Engineer: Which surface does the binder cover on our target, a receptor protein kinase-like protein from Trifolium, or possibly one domain of it?

Target sequence: MNSVKYSFVSNFYGPEIWALFLLSWGVIVGTQSTTITSQQLQAEANAILNSGWWNTSDAHFTISNCCNWLDISCNDDGSITAIHFAHVFQYPREDSSIHFATLNLTAFRNLESLIVLGNRLRGTIPEEIGLLTKLTHLDLSGNSLLGEIPHSIRNLRRLEYLDISLNNIQGFIPSELGFLTKITTLSLSHNRLKALRHLF

Starting minibinder: SEIEELKKIAEELKDILSAEEKKELSLMAAEAYYQAIDKAEAGDNSEETKKTIKEARELAIQLMKEYIEKVKEEKK

Analyst: It covers a row of strands and the adjoining loops, using its second and third helices. The target offers nonpolar side chains such as Phe89, Ile115 and Leu117, beside the acidic Asp139 and Asp163. All structures and outcomes here come from computational prediction, not measurement. Each mutant is compared with the reference, the best design so far.

Engineer: What does tyrosine 34 to glutamate do, in the binder's second helix?

Analyst: It ranks far lower. Tyr34 rests against the target's Phe89 and Arg120, whereas the mutant has no reliable placement. Glutamate could in principle pair with that arginine, but charge seems a poor substitute for the ring.

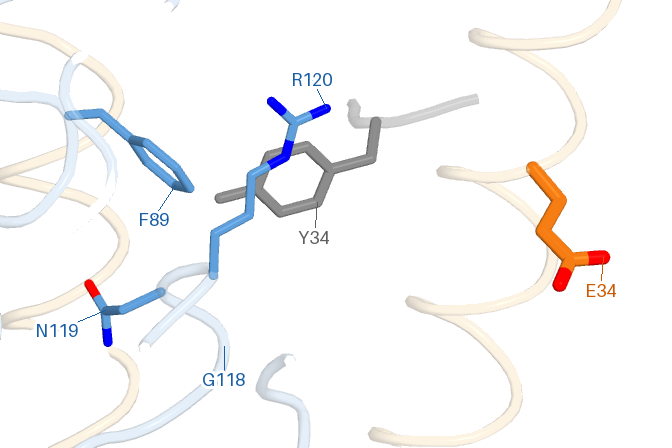
Tyrosine 34 to glutamate near the target's Phe89 and Arg120, with the old side chain gray, the new one orange and target residues blue. Each close-up shows one of several predicted models, with close polar atoms joined by dashes; a bond that most other predictions lack is treated as absent in the text.

Engineer: And tyrosine 34 to leucine?

Analyst: Far lower too, with no dependable binding arrangement. Leucine is nonpolar but lacks a broad, flat face, so hydrophobicity alone apparently cannot replace the ring against the target's Phe89 and Arg120.

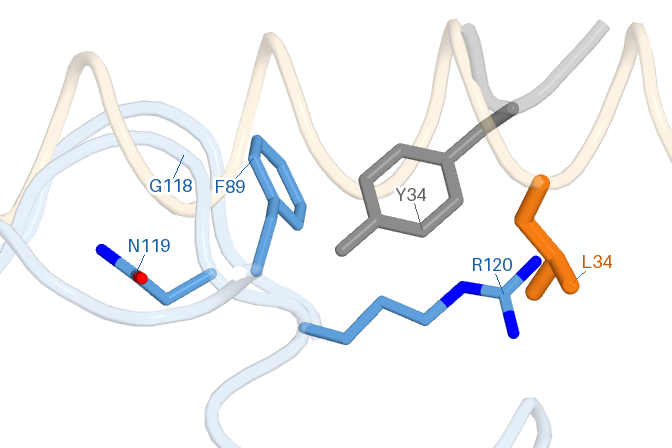
Tyrosine 34 to leucine beside the target's Phe89 and Arg120.

Engineer: What about tyrosine 34 to tryptophan?

Analyst: This mutant ranks higher and becomes the reference. Trp34 gives up the target's Phe89 but keeps Arg120, adds Ser96 and Asn119, and hydrogen-bonds to the backbone of Gly118. A larger ring with an NH donor plausibly suits this loop. Elsewhere, the binder's Lys23 gains a hydrogen bond to the target's Ser141, while its Lys75 loses a salt bridge to Glu112.

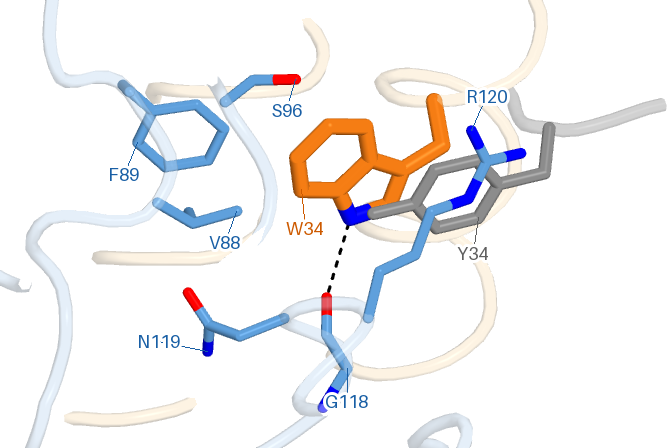
Tyrosine 34 to tryptophan among the target's Phe89, Ser96, Gly118, Asn119 and Arg120.

Engineer: From there, how does tryptophan 34 to phenylalanine fare?

Analyst: It ranks lower. Phe34 still lies against the target's Asn119 and Arg120, but loses Ser96 and cannot donate the hydrogen bond to Gly118. Ring size and the donor may both matter, though this edit cannot separate them.

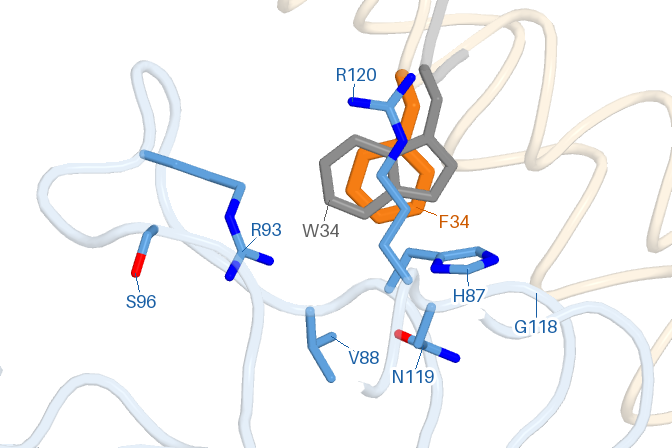
Tryptophan 34 to phenylalanine near the target's Ser96, Gly118, Asn119 and Arg120.

Engineer: Earlier in that helix, what comes of glutamate 20 to methionine?

Analyst: The ranking is about the same, so Glu20 stays. Both side chains lean on the target's Tyr161. Methionine loses the hydrogen bond to it, but also removes a negative charge near the target's Asp163, and those effects may cancel. The binder's Ala60 also loses touch with the target's Phe89.

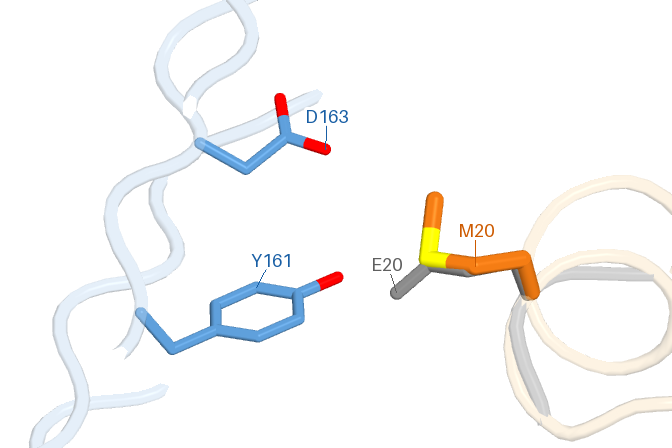
Glutamate 20 to methionine beside the target's Tyr161 and Asp163.

Engineer: In the third helix, what about arginine 57 to leucine?

Analyst: That ranks far lower. Arg57 lies against the target's Phe89, and with leucine the complex has no convincing arrangement. Arginine's reach and flat, charged tip may suit this loop in a way a short, branched side chain cannot.

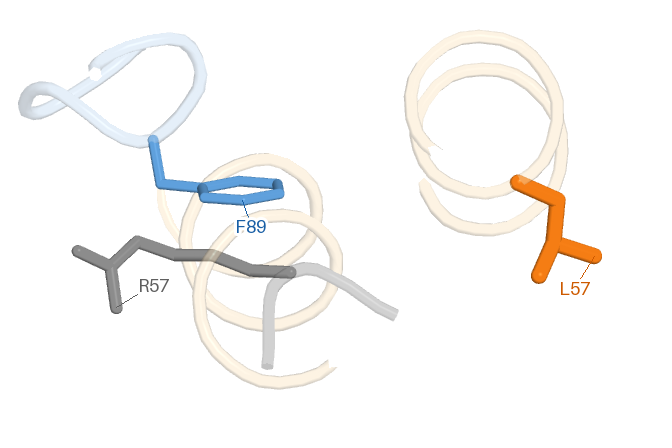
Arginine 57 to leucine next to the target's Phe89.

Engineer: How does tryptophan 34 to aspartate compare?

Analyst: The mutant ranks far lower and cannot be placed with confidence. Aspartate has neither tryptophan's surface for the target's Ser96, Asn119 and Arg120 nor its donor for Gly118. As with glutamate, a nearby arginine does not appear to be enough for an acid here.

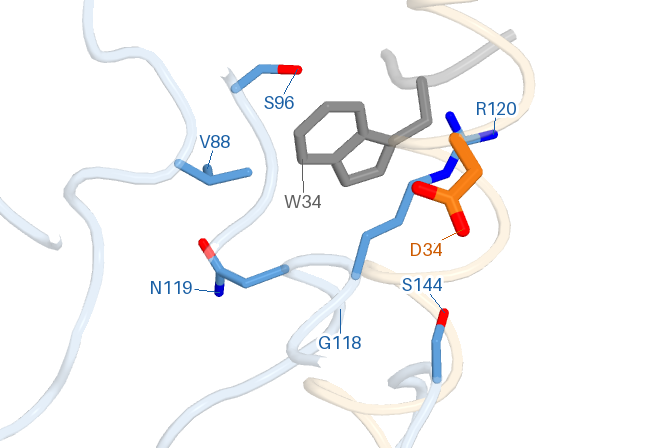
Tryptophan 34 to aspartate near the target's Ser96, Gly118, Asn119 and Arg120.

Engineer: And isoleucine 53 to arginine, in the third helix?

Analyst: It ranks far lower, with no trustworthy pose. Ile53 has no consistent contact with the target, so the contacts don't explain this. A long, charged side chain might disturb the binder's own packing.

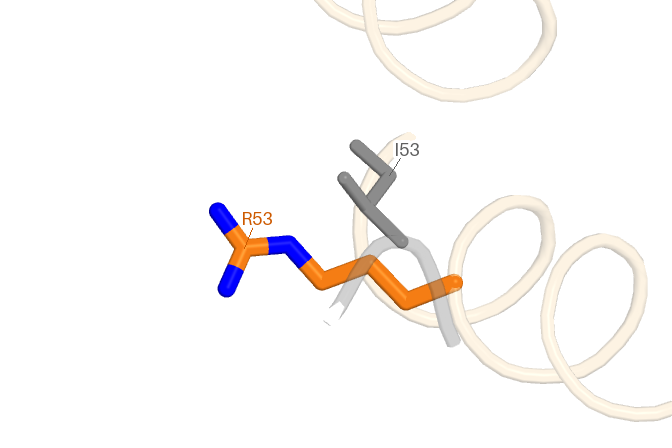
Isoleucine 53 to arginine, with no target residue close enough to draw.

Engineer: What happens with leucine 27 to lysine, in the second helix?

Analyst: The design ranks far lower. Leu27 fits against the target's Leu117 and Ser141, whereas Lys27 only grazes Val88, with the binder sitting differently. A charge is probably unwelcome against that leucine.

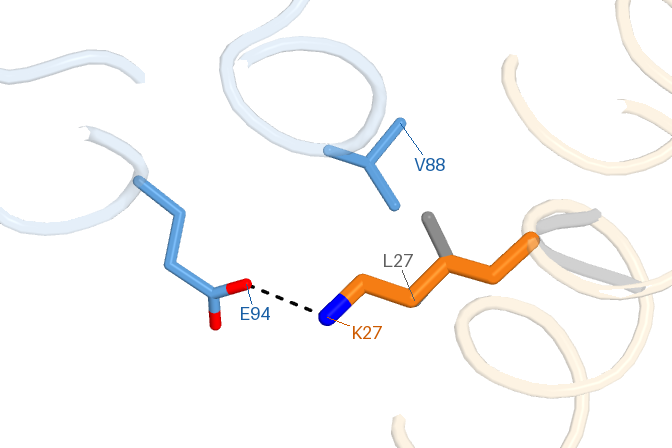
Leucine 27 to lysine, with the target's Val88 and Glu94.

Engineer: What about valine 71 to isoleucine, late in the third helix?

Analyst: Its rank is essentially unchanged, and Val71 stays. Both branched side chains meet the target's His137, so the extra carbon seems tolerated without adding anything useful.

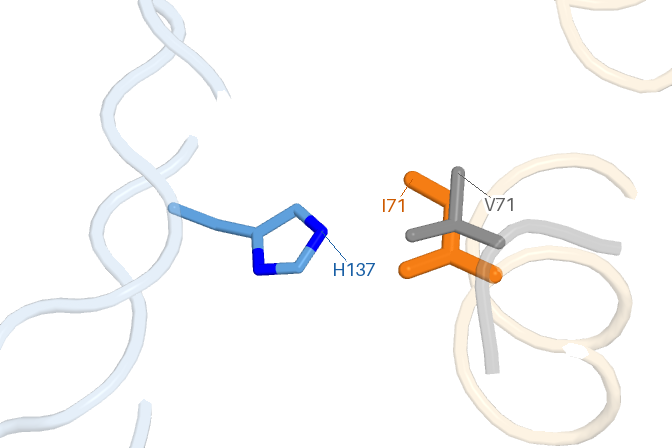
Valine 71 to isoleucine beside the target's His137.

Engineer: And leucine 27 to tyrosine?

Analyst: This one ranks far lower. No well-defined pose replaces the one in which Leu27 meets the target's Leu117 and Ser141. Taken with lysine, that suggests the site prefers a compact nonpolar side chain to a longer one with a polar end.

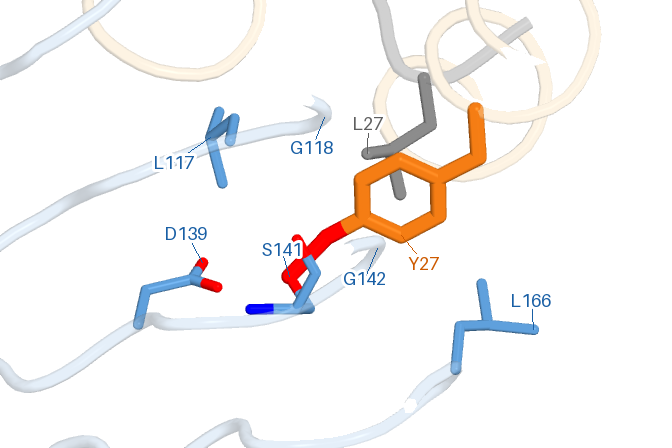
Leucine 27 to tyrosine near the target's Leu117, Asp139 and Ser141.

Engineer: How does isoleucine 68 to serine do, in the third helix?

Analyst: It ranks higher, so Ser68 joins Trp34 in the reference. Isoleucine simply rests on the target's His84, while serine keeps that contact and adds a hydrogen bond. Its smaller size may also let the helix settle, since the binder's Val71 now reaches His84, its Lys72 hydrogen-bonds to Ser73, and its Lys75 touches Glu112. The binder's Lys23 does lose its bond to the target's Ser141.

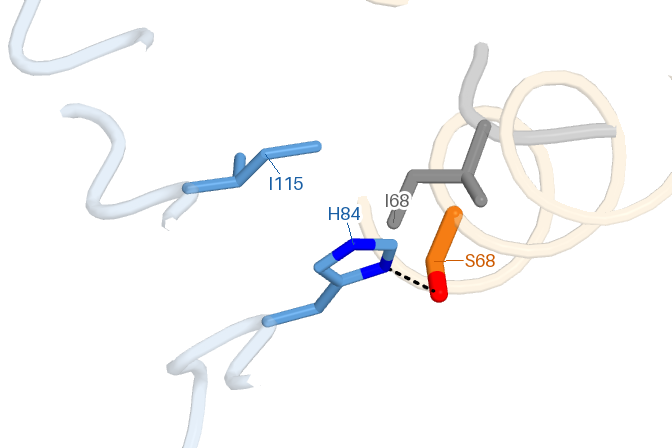
Isoleucine 68 to serine near the target's His84 and Ile115.

Engineer: What does glutamate 41 to aspartate do, in the second helix?

Analyst: The mutant ranks higher, and Asp41 is carried forward. Glu41 only brushes the target's Glu94, and Asp41 just skims Tyr91, so direct contacts explain little. The shorter acid may ease repulsion from Glu94. Meanwhile, the binder's Tyr33 gains a hydrogen bond to the backbone of the target's Phe89, and its Lys75 leaves Glu112.

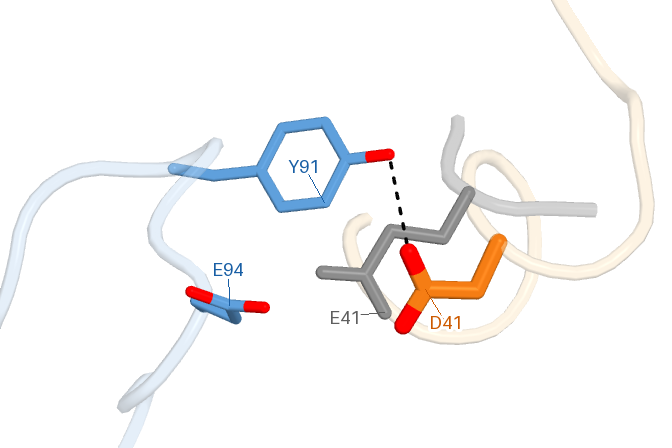
Glutamate 41 to aspartate near the target's Tyr91 and Glu94.

Engineer: And isoleucine 61 to leucine, midway along the third helix?

Analyst: It ranks about level with the reference, which keeps Ile61. The contact shifts from the target's His87 and Val88 to Phe89 and Gln90. The binder's Arg57 and Lys75 pick up the target's Pro92 and Glu112, respectively, but its Tyr33 loses the bond to Phe89. This looks like an even trade.

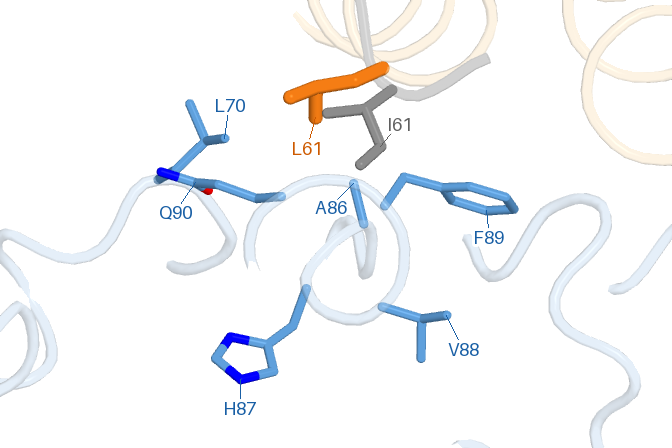
Isoleucine 61 to leucine along the target's His87, Val88, Phe89 and Gln90.

Engineer: What about tyrosine 33 to tryptophan, in the second helix?

Analyst: That ranks lower. Tyr33 touches the target's Val88 and hydrogen-bonds to the backbone at Phe89 and Tyr91. Trp33 lies against Val88 and Phe89 but makes neither bond, so the hydroxyl seems more useful than a larger ring. New contacts from the binder's Met64 to the target's His84 and Ile115 do not make up the difference.

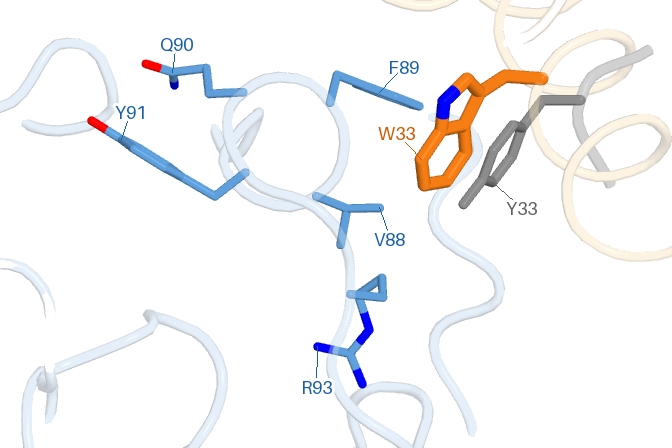
Tyrosine 33 to tryptophan beside the target's Val88, Phe89 and Tyr91.

Engineer: How does valine 71 to alanine fare?

Analyst: It ranks far lower. Val71 now nestles among the target's His84, Ile115 and His137, while alanine holds no steady contact. The binder's Lys75 reaches His137, but its Tyr67 loses a hydrogen bond there. Since isoleucine was tolerated earlier, the site probably needs enough nonpolar bulk to fill it.

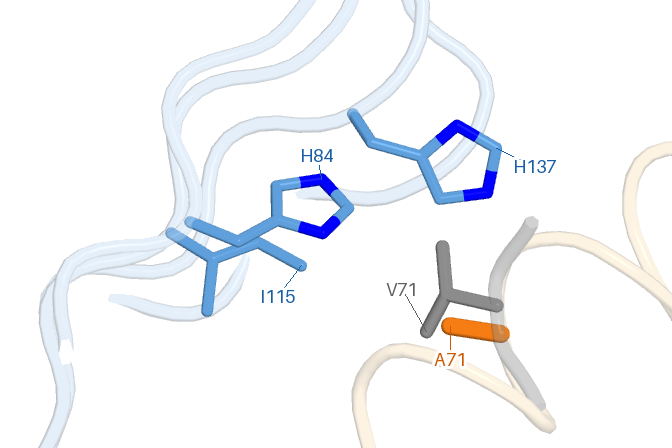
Valine 71 to alanine among the target's His84, Ile115 and His137.

Engineer: Which design comes out best overall?

Analyst: The one combining tyrosine 34 to tryptophan, isoleucine 68 to serine and glutamate 41 to aspartate. It ranks far higher than the start and has a confidently predicted interface, though whether it really binds is unknown.

Final sequence: SEIEELKKIAEELKDILSAEEKKELSLMAAEAYWQAIDKADAGDNSEETKKTIKEARELAIQLMKEYSEKVKEEKK

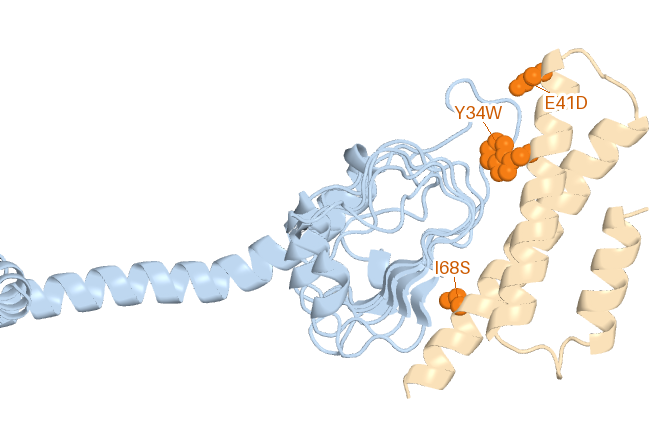
The whole final complex, with the target pale blue, the binder pale orange and the side chains that differ from the start as orange spheres.

Engineer: So what does this target want from a binder?

Analyst: On the binder's second helix, the predictions favor tryptophan at 34, covering the target's Asn119 and Arg120 and bonding to Gly118. They also favor leucine at 27 against the target's Leu117, tyrosine at 33 for backbone hydrogen bonds, and the shorter acid at 41. On the third helix, they favor arginine at 57 along the target's Val88 loop, a small hydroxyl at 68 for His84, and valine or isoleucine at 71 for His137.

The binder's Lys23 forms modelled salt bridges with the target's Asp139 and Asp163, and its Tyr67 hydrogen-bonds to His137 and Asp139, but neither position is varied here. Positions 20 and 61 tolerate methionine and leucine, respectively.

The predictions argue most strongly against acids or leucine at 34, lysine or tyrosine at 27, leucine at 57, alanine at 71, and arginine at 53, even though that position has no steady target contact. Phenylalanine at 34 and tryptophan at 33 cost less, but both give up hydrogen bonds to the target's backbone that the favored design keeps.